# An antibody Fv against a DUF3024 protein

The target is a DUF3024 domain-containing protein from the Parcubacteria group: MDKFIEKIEKKFKVPDRAADKVHMKAEKVHGGYLIYESRLKWDDEKEWIKIEAAKIIFRKNPEKFLIYWKRASGKWEFYAGCRSFASALNIIDKDSHGCFWG

The starting Fv: VH: QVQLVQSGAEVKKPGSSVKVSCKASGGSFSMFAISWVRQAPGQGLEWMGGISPLLGTANYAQKFQGRVTITADESTSTAYMELSSLRSEDTAVYYCARGVPEGYEHTRDHVSSLDIWGQGTTVTVSS VL: QSALTQPASVSASPGQSITISCTGTSSDIGGYDSVSWYQQHPGKAPKLLIFDVSKRPSGVSHRFSGSKSGNTASLTISGLQAEDEADYYCSSKDSNGELVFGTGTKVTVL

Predicted complex (target, then binder):
């Protein structure tokens, strides 16, 4: 298992009582990682759907972690940069401006 | 089909508290946030706050911070809004509401478009 | 943040088109793609017409369309009908993580 995927999935782990209906997941993308919610479709609870939340892109010289959020149009927009992967996860988790989880 | 059914009308004296319930049926309760919106007579809509039943976390509009408490009970599929220190200007219809977007609302979202609305609960505050 | 600004009233004859404006700031309408529009008939709960600026829920007439430019969102009702006479509210997410409603617009069908 990819170490960054493990960190993301641990950071956003849902309570056990909900794990049969929703998971927070990550996948590797070009230059970084996509963070998304995988959940049962609300109205029938039979179909699993993927809802993208955030993207973290790695940069070098200097080392930076660029955070993107998804607009309703489907466009990825830059949110902020930070100096550590852990800080990027904290920013996404806090969601101070309501961008990533809704 | 999801429905939100609210508790009945209340008449309250200034300085007291009111607790309005909102029972969900016909769908998953824990997956989506429940918002509370009020409307004073002849006035517009005002968001009071919301709760994520999955996370158990509530967010409150700054105007109501300290007077409003929003809770949820997953075992009964019921959300609650309690407003304390009531004043005459709190006379309003109180709605609970939630989003049922076409597959795209996050379970952590406490603020969203509101597709499913309860019938409203009239709260009258008079001396 | 204060309520989003809407005109108090708009009127037109059946068959005409009207546009309702909803003006906020860069901290709400301008900063997010979360504009919703609600229709409310007297004594009834609001009904969602438009979400995410321009999307219609299933079952909402194509006569309703939404858009935004900068800090102003717009709802257009084409082919105005008697049952469109109602109050209309916009809403948007803001940078405080709150949902902000507009001041409301009464639509009268002449």
């Amino acid at each position: 298992m990819d170490k960054f995927i493990e960190k993301i999935e641990k950071k956003f782990k849902v309570p056990d009582r909900a794990a049969d209906k929703v998971h927070m997941k990550a996948e590797k993308v070009h230059g970084g990682y996509l963070i998304y919610e995988s959940r049962l479709k609300w109205d029938d609870e039979k179909e699993w759907i993927k809802i993208e939340a955030a993207k973290i892109i790695f940069r070098k010289n200097p080392e930076k972690f660029l955070i993107y959020w998804k607009r309703a149009s489907g466009k990825w927009e830059f949110y902020a940069g930070c100096r550590s992967f852990a800080s990027a996860l904290n920013i996404i988790d806090k969601d101070s401006h309501g961008c990533f989880w809704g | 089909q999801v429905q939100l059914v609210q508790s009945g009308a209340e008449v309250k004296k200034p300085g007291s508290s009111v607790k309005v319930s909102c029972k969900a049926s016909g769908g998953s309760f824990s997956m989506f946030a429940i918002s509370w919106v009020r409307q004073a007579p002849g006035q517009g809509l005002e968001w009071m706050g919301g709760i994520s039943p999955l996370l158990g976390t509530a967010n409150y509009a700054q105007k109501f911070q300290g007077r409003v408490t929003i809770t949820a009970d997953e075992s009964t599929s019921t959300a609650y809004m309690e407003l304390s220190s009531l004043r005459s200007e709190d006379t309003a219809v109180y709605y609970c509401a939630r989003g049922v977007p076409e597959g795209y609302e996050h379970t952590r979202d406490h603020v969203s478009s509101l597709d499913i609305w309860g019938q409203g609960t009239t709260v009258t505050v008079s001396s | 943040q204060s309520a989003l600004t809407q005109p108090a009233s708009v009127s037109a004859s059946p068959g005409q088109s009207i546009t309702i404006s909803c003006t906020g700031t860069s901290s709400d309408i301008g900063g997010y793609d979360s504009v919703s529009w609600y229709q409310q008939h007297p004594g009834k709960a609001p009904k969602l017409l438009i979400f995410d600026v321009s999307k219609r829920p299933s079952g909402v007439s194509h006569r309703f369309s939404g858009s935004k430019s900068g800090n102003t969102a717009s709802l257009t009702i084409s082919g105005l009908q008697a049952e469109d006479e109602a109050d209309y509210y916009c809403s948007s997410k803001d940078s405080n993580g709150e949902l902000v409603f507009g001041t409301g617009t009464k639509v009268t069908v002449l």

The site spans the target's Arg17 helix, strands bearing Glu37 and Arg39, loops around Trp42 and Ala72, and the C-terminal stretch from Asp93 to Gly102. Binder residues are marked VH or VL and numbered sequentially along each chain; unmarked residues belong to the target.

All structures and binding effects here are computed, not observed. Each variant is built on and compared with the incumbent, the best design so far.

## The C-terminal stretch and the flanking patches

VL Tyr32 lies against His97 and hydrogen-bonds to its backbone, while VL Lys93 bonds to the backbones of Gly98 and Gly102. With VL Tyr32→Asn and VL Lys93→Ser, is the variant predicted to bind more or less avidly?

Result: Much less avidly, and no reliable complex emerges. The shorter side chains probably cannot reach those backbone groups, though either swap could be responsible.

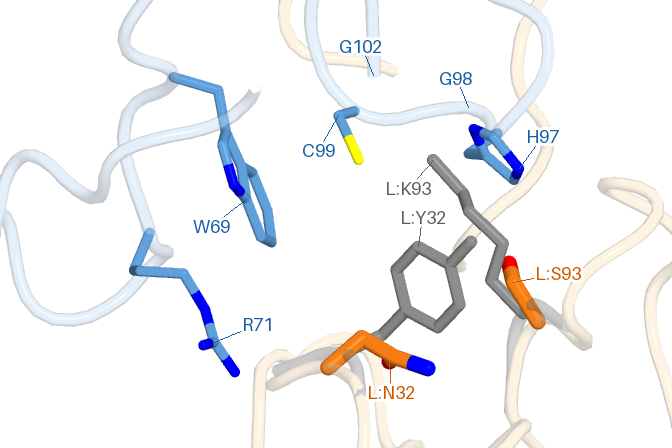
VL Tyr32→Asn and VL Lys93→Ser overlaid on the earlier pose near His97, Gly98 and Gly102, with old side chains gray, new ones orange and target residues blue. In every panel, a dashed line is a polar contact in that particular model; the description keeps to bonds found in a majority of the models.

VH Phe32 rests on Arg39 and Trp42, and VH Tyr104 grazes Arg39 and Ile51. What is the likely effect of VH Phe32→Gly with VH Tyr104→Ser?

Result: Likely no real change in binding, so the incumbent stays. The glycine only brushes Trp42, but the serine settles against Ile51 and VL Tyr32 gains Trp69. Gains may offset losses.

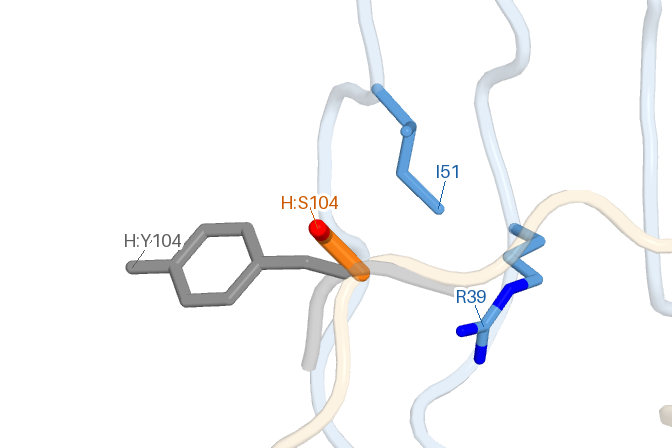
VH Tyr104→Ser beside Arg39 and Ile51.

VH Pro53 skims Arg17, and VL Asp52 rests on Ala72. Is VH Pro53→Val with VL Asp52→Thr a predicted improvement or regression?

Result: A regression. The valine's backbone bonds to Arg17 and the threonine still meets Ala72, so the contacts do not explain it.

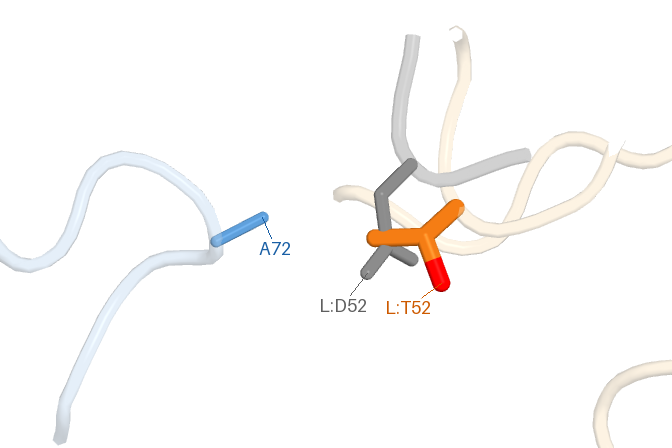
VL Asp52→Thr beside Ala72.

VH Arg108 packs against Met24 and Trp101 and holds Asp93 by a salt bridge and a hydrogen bond to its backbone. Does modelled binding survive VH Arg108→Asp intact?

Result: No, it weakens sharply, leaving no dependable pose. Aspartate presumably gives up the long side chain's packing and brings a repelling charge toward Asp93.

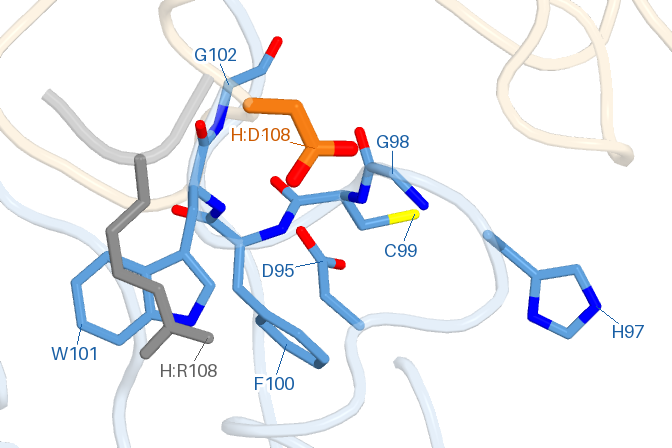
VH Arg108→Asp overlaid on the earlier pose near Asp95, Trp101 and Gly102.

## Around Glu37 and the heavy-chain rim

VH Thr107 sits against Glu37, bonding to it through both backbone and side chain; VL Gly97 has no lasting contact. Does VH Thr107→Val with VL Gly97→Pro weaken predicted binding?

Result: No, it strengthens it, and both swaps enter the incumbent. Valine keeps the packing and backbone bond to Glu37, while proline meets His97 and Gly98. The hydroxyl appears expendable and proline may steady its loop, but neither swap can be credited alone.

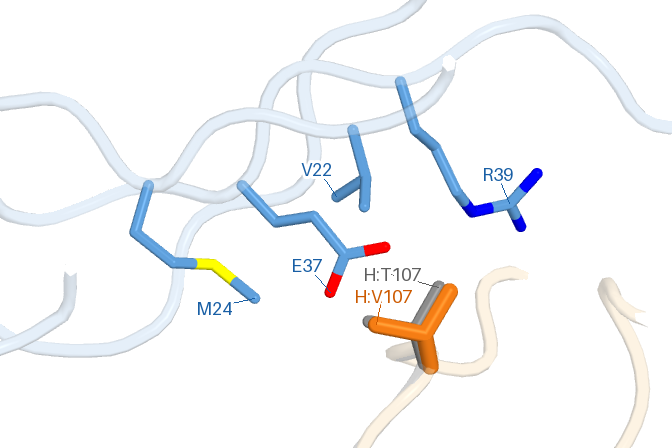
VH Thr107→Val among Val22, Met24, Glu37 and Arg39.

In the incumbent, VH Ser28 just brushes Trp42. Does VH Ser28→Gln reduce predicted affinity?

Result: No, it leaves it about as is, and the serine stays. Glutamine reaches Trp42, but VH Pro101 loses its packing there, perhaps an even trade.

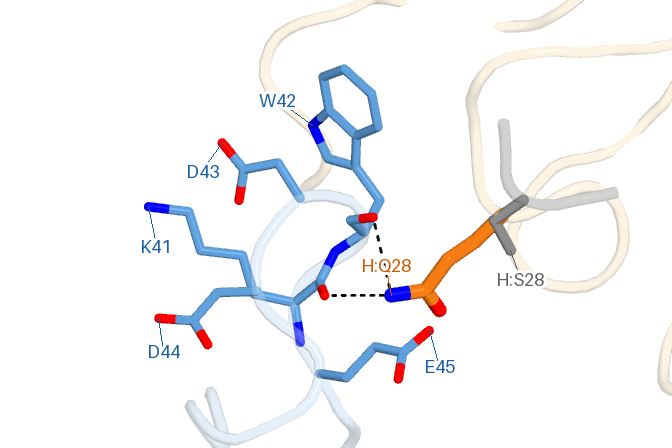
VH Ser28→Gln near Trp42 and Glu45.

VH Leu54 contacts Ala18 and Lys21 and bonds to Arg17 through its backbone; VH Arg108 still holds Met24, Asp93 and Trp101. Should VH Leu54→Gln with VH Arg108→Asn bind more or less avidly?

Result: Far less avidly, by prediction, with no trustworthy pose. Asparagine is neutral, so missing arginine's reach and charge may be enough without any repulsion. The polar glutamine could also contribute.

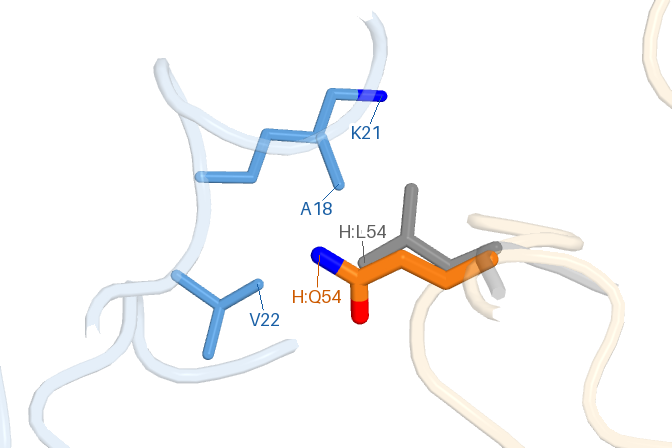
VH Leu54→Gln overlaid on the earlier pose near Ala18, Lys21 and Val22.

VH His106 touches Glu37, Ile51, Ala53 and Trp101, bonding to Glu37 and the backbones of Glu52 and Phe100. What is the likely effect of VH His106→Thr?

Result: Likely a gain in binding, making this the incumbent. Threonine still packs against Glu37, Ile51 and Trp101, and now bonds to the Trp101 backbone through its own backbone and hydroxyl. VH Val107 also reaches Val22. The smaller residue may let the loop seat more snugly.

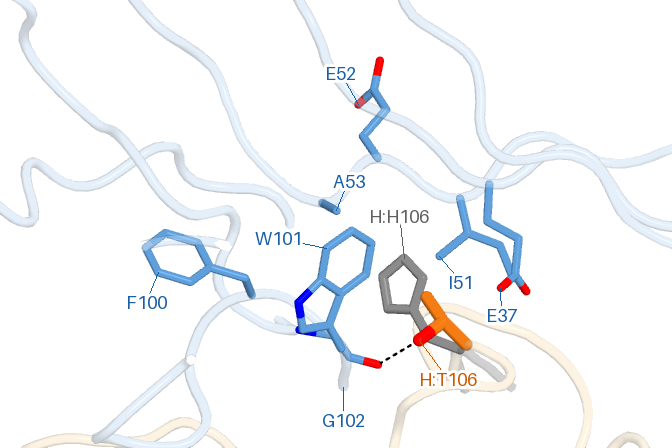
VH His106→Thr among Glu37, Ile51 and Trp101.

## The Arg17 helix and the Trp42 and Ala72 loops

VH Pro53 lies at the edge of Arg17, and the backbone of VL Gly31 bonds to Arg71. Is VH Pro53→Tyr with VL Gly31→Leu an improvement or a regression in predicted binding?

Result: A regression, although both contacts persist. Both variants lacking VH Pro53 fare worse, hinting that it shapes its loop, but each carries a second swap.

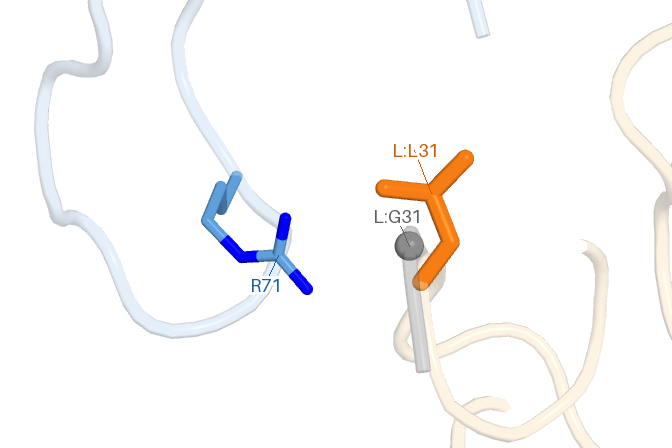
VL Gly31→Leu beside Arg71.

VH Pro101 rests on Trp42, and VH Asp109 on Trp101 and Gly102. Does predicted binding survive VH Pro101→Asp with VH Asp109→Ser?

Result: Yes, and it improves; both swaps are carried forward. The new aspartate forms a salt bridge with Arg39, packs against Lys41 and Trp42, and bonds to the Trp42 backbone. The serine bonds to the Gly102 backbone. The pair plausibly moves a negative charge from the target's C-terminal end to a basic patch that suits it better.

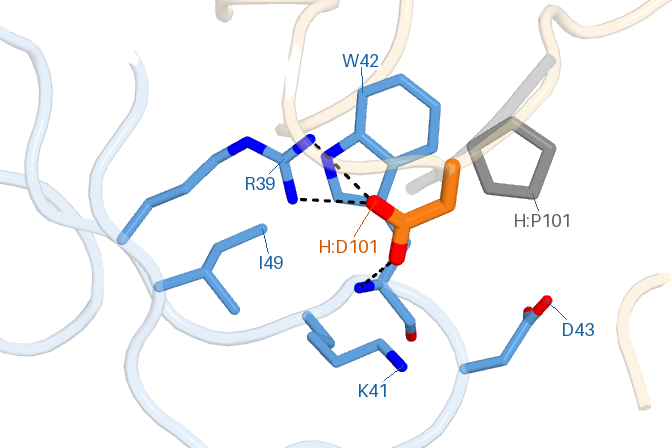
VH Pro101→Asp near Arg39, Lys41 and Trp42.

VH Leu54 now covers Pro15, Arg17 and Ala18, while VH Asp101 engages Arg39, Lys41 and Trp42. Does VH Leu54→Pro with VH Asp101→Asn weaken modelled binding?

Result: No, it looks unaffected, and the incumbent remains. Proline keeps only the backbone bond to Arg17. Asparagine loses the salt bridge but keeps Trp42 and adds a hydrogen bond to Asp43, suggesting that polar bonding here can stand in for charge.

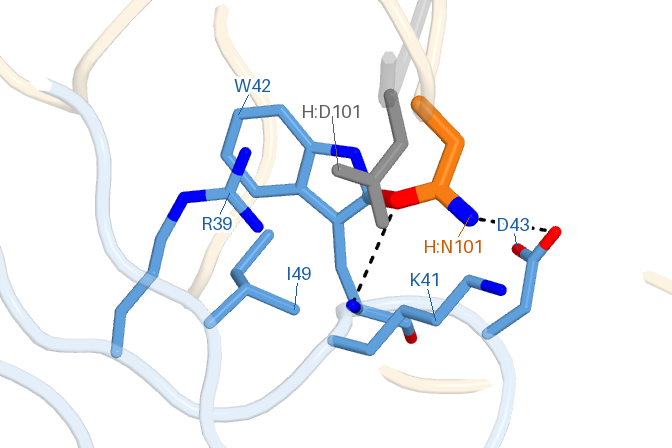
VH Asp101→Asn near Arg39, Trp42 and Asp43.

VH Gly103 passes lightly by Ile49, Lys50 and Ile51. Does VH Gly103→Phe reduce computed affinity?

Result: No, it stays about level, and the glycine is kept. The ring finds no stable contact and probably points away from the target.

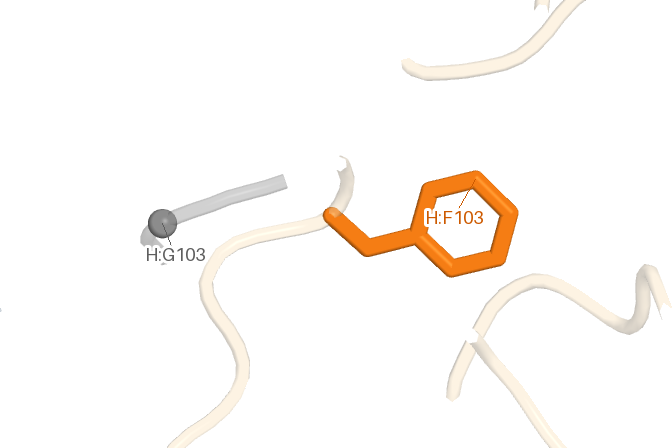
VH Gly103→Phe, with the old binder overlaid on the new pose and no target residue near enough to draw.

VH Met31 lies against Lys21 and Val22, its backbone bonded to Trp42; VL Lys55 grazes Ala72. With VH Met31→Phe and VL Lys55→Trp, is binding predicted to be more or less avid?

Result: Much less avid. Phenylalanine packs against all three residues but lacks the backbone bond, and tryptophan finds no partner. VH Ser28 also loses a bond to Glu45. A rigid ring may fit worse than flexible methionine, though the swaps are not separated.

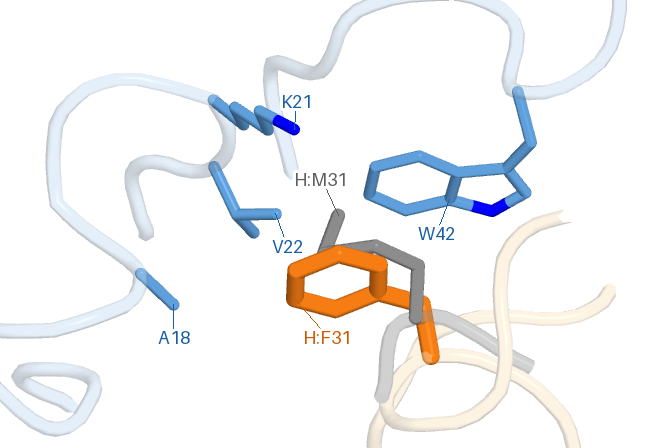
VH Met31→Phe among Lys21, Val22 and Trp42.

## The C-terminal backbone, Arg71 and Pro15

VL Tyr32 rests on Trp69 and bonds to the His97 backbone, and VL Lys93 still bonds to Gly98 and Gly102. What is the likely effect of VL Tyr32→Leu with VL Lys93→Leu?

Result: Likely a large loss in binding, with no credible pose. Leucine side chains cannot donate hydrogen bonds, so hydrophobic bulk seems no better here than the short polar pair.

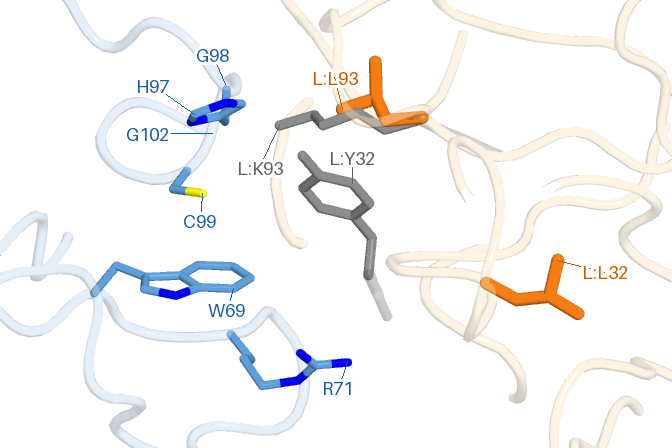
VL Tyr32→Leu and VL Lys93→Leu overlaid on the earlier pose near Trp69, His97, Gly98 and Gly102.

VH Val100 skims Trp42. VL Asp33 sits against Arg71 and Ser73, with a salt bridge to the first and a hydrogen bond to the second. Is VH Val100→Ile with VL Asp33→Ser a predicted improvement or regression?

Result: A regression. Isoleucine adds no contact, serine merely brushes Ala72, and VH Arg108 loses part of its hold. The missing carboxylate opposite Arg71 is the likelier cause.

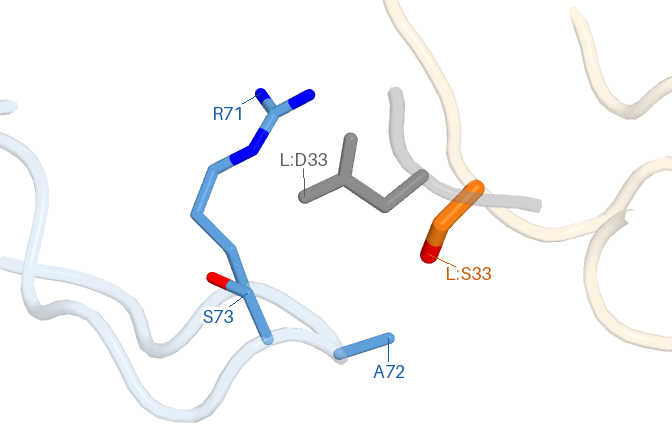
VL Asp33→Ser near Arg71, Ala72 and Ser73.

VH Ser109 touches Gly102 and bonds to its backbone; VL Asn96 grazes Ser96. Does computed binding survive VH Ser109→Pro with VL Asn96→His intact?

Result: No, it weakens greatly. Histidine stays peripheral, proline loses Gly102, and a salt bridge between VH Arg98 and Asp43 disappears. Proline cannot donate a hydrogen bond and may distort CDR-H3, making it the stronger suspect.

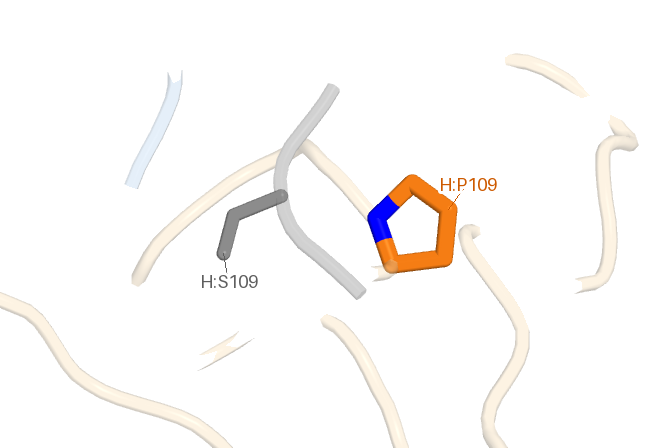
VH Ser109→Pro, with the old binder overlaid on the new pose and no target residue within drawing range.

VH Leu55 rests on Pro15, and VL Lys93 bonds to the Gly98 and Gly102 backbones. Does VH Leu55→Trp with VL Lys93→Gln weaken predicted binding?

Result: Yes, severely, and the pose becomes uncertain. Tryptophan may crowd Pro15, but every variant lacking VL Lys93 ends this way, pointing to its long, charged side chain. It is never swapped alone, so this remains an inference.

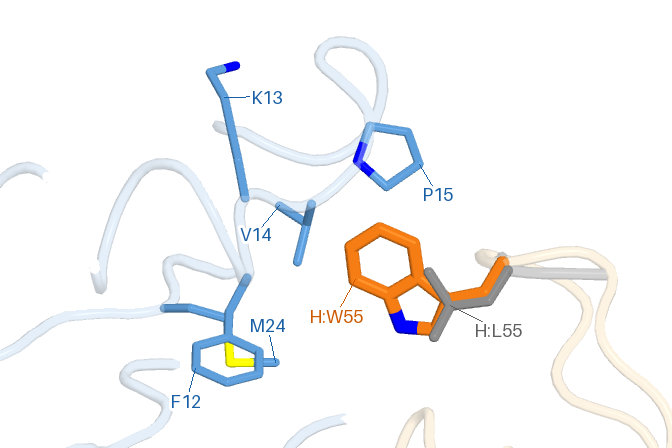
VH Leu55→Trp overlaid on the earlier pose near Phe12, Val14 and Pro15.

## The whole interface

The best design carries VH Pro101→Asp, VH His106→Thr, VH Thr107→Val, VH Asp109→Ser and VL Gly97→Pro. It has a confidently modelled interface and is predicted to bind far better than the start.

Its sequence: VH: QVQLVQSGAEVKKPGSSVKVSCKASGGSFSMFAISWVRQAPGQGLEWMGGISPLLGTANYAQKFQGRVTITADESTSTAYMELSSLRSEDTAVYYCARGVDEGYETVRSHVSSLDIWGQGTTVTVSS VL: QSALTQPASVSASPGQSITISCTGTSSDIGGYDSVSWYQQHPGKAPKLLIFDVSKRPSGVSHRFSGSKSGNTASLTISGLQAEDEADYYCSSKDSNPELVFGTGTKVTVL

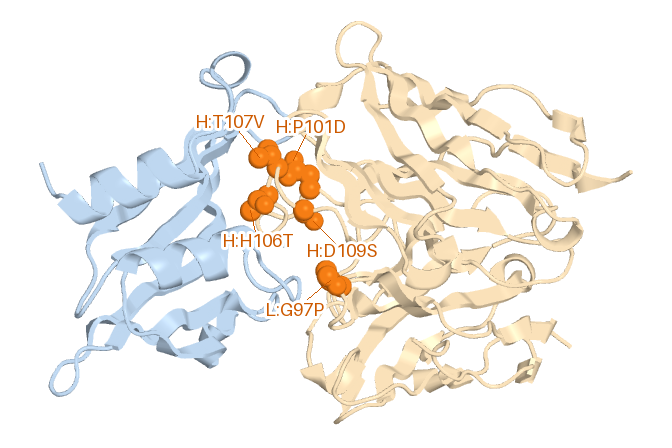
The final complex, with the target pale blue, the binder pale orange and side chains that differ from the start as orange spheres.

The predictions favor a firm hold on the target's C-terminal stretch. VH Arg108 supplies a long, positive side chain for Met24, Trp101 and Asp93. VL Lys93, VL Tyr32 and VH Ser109 donate hydrogen bonds to the exposed backbone, with VL Pro97 packing alongside.

Near Glu37, they favor compact, branched residues: threonine at VH 106, the only gain traced to a single swap, and valine at VH 107. Arg71 appears to want the acid at VL 33, while the Trp42 loop accepts aspartate or asparagine at VH 101.

They argue against shortening or neutralizing VH Arg108 or VL Lys93 and, on evidence from paired swaps alone, against proline at VH 109, replacing VH Pro53, and large rings at VH 31 or VH 55. Extra bulk at VH 28 or VH 103 brings no predicted benefit.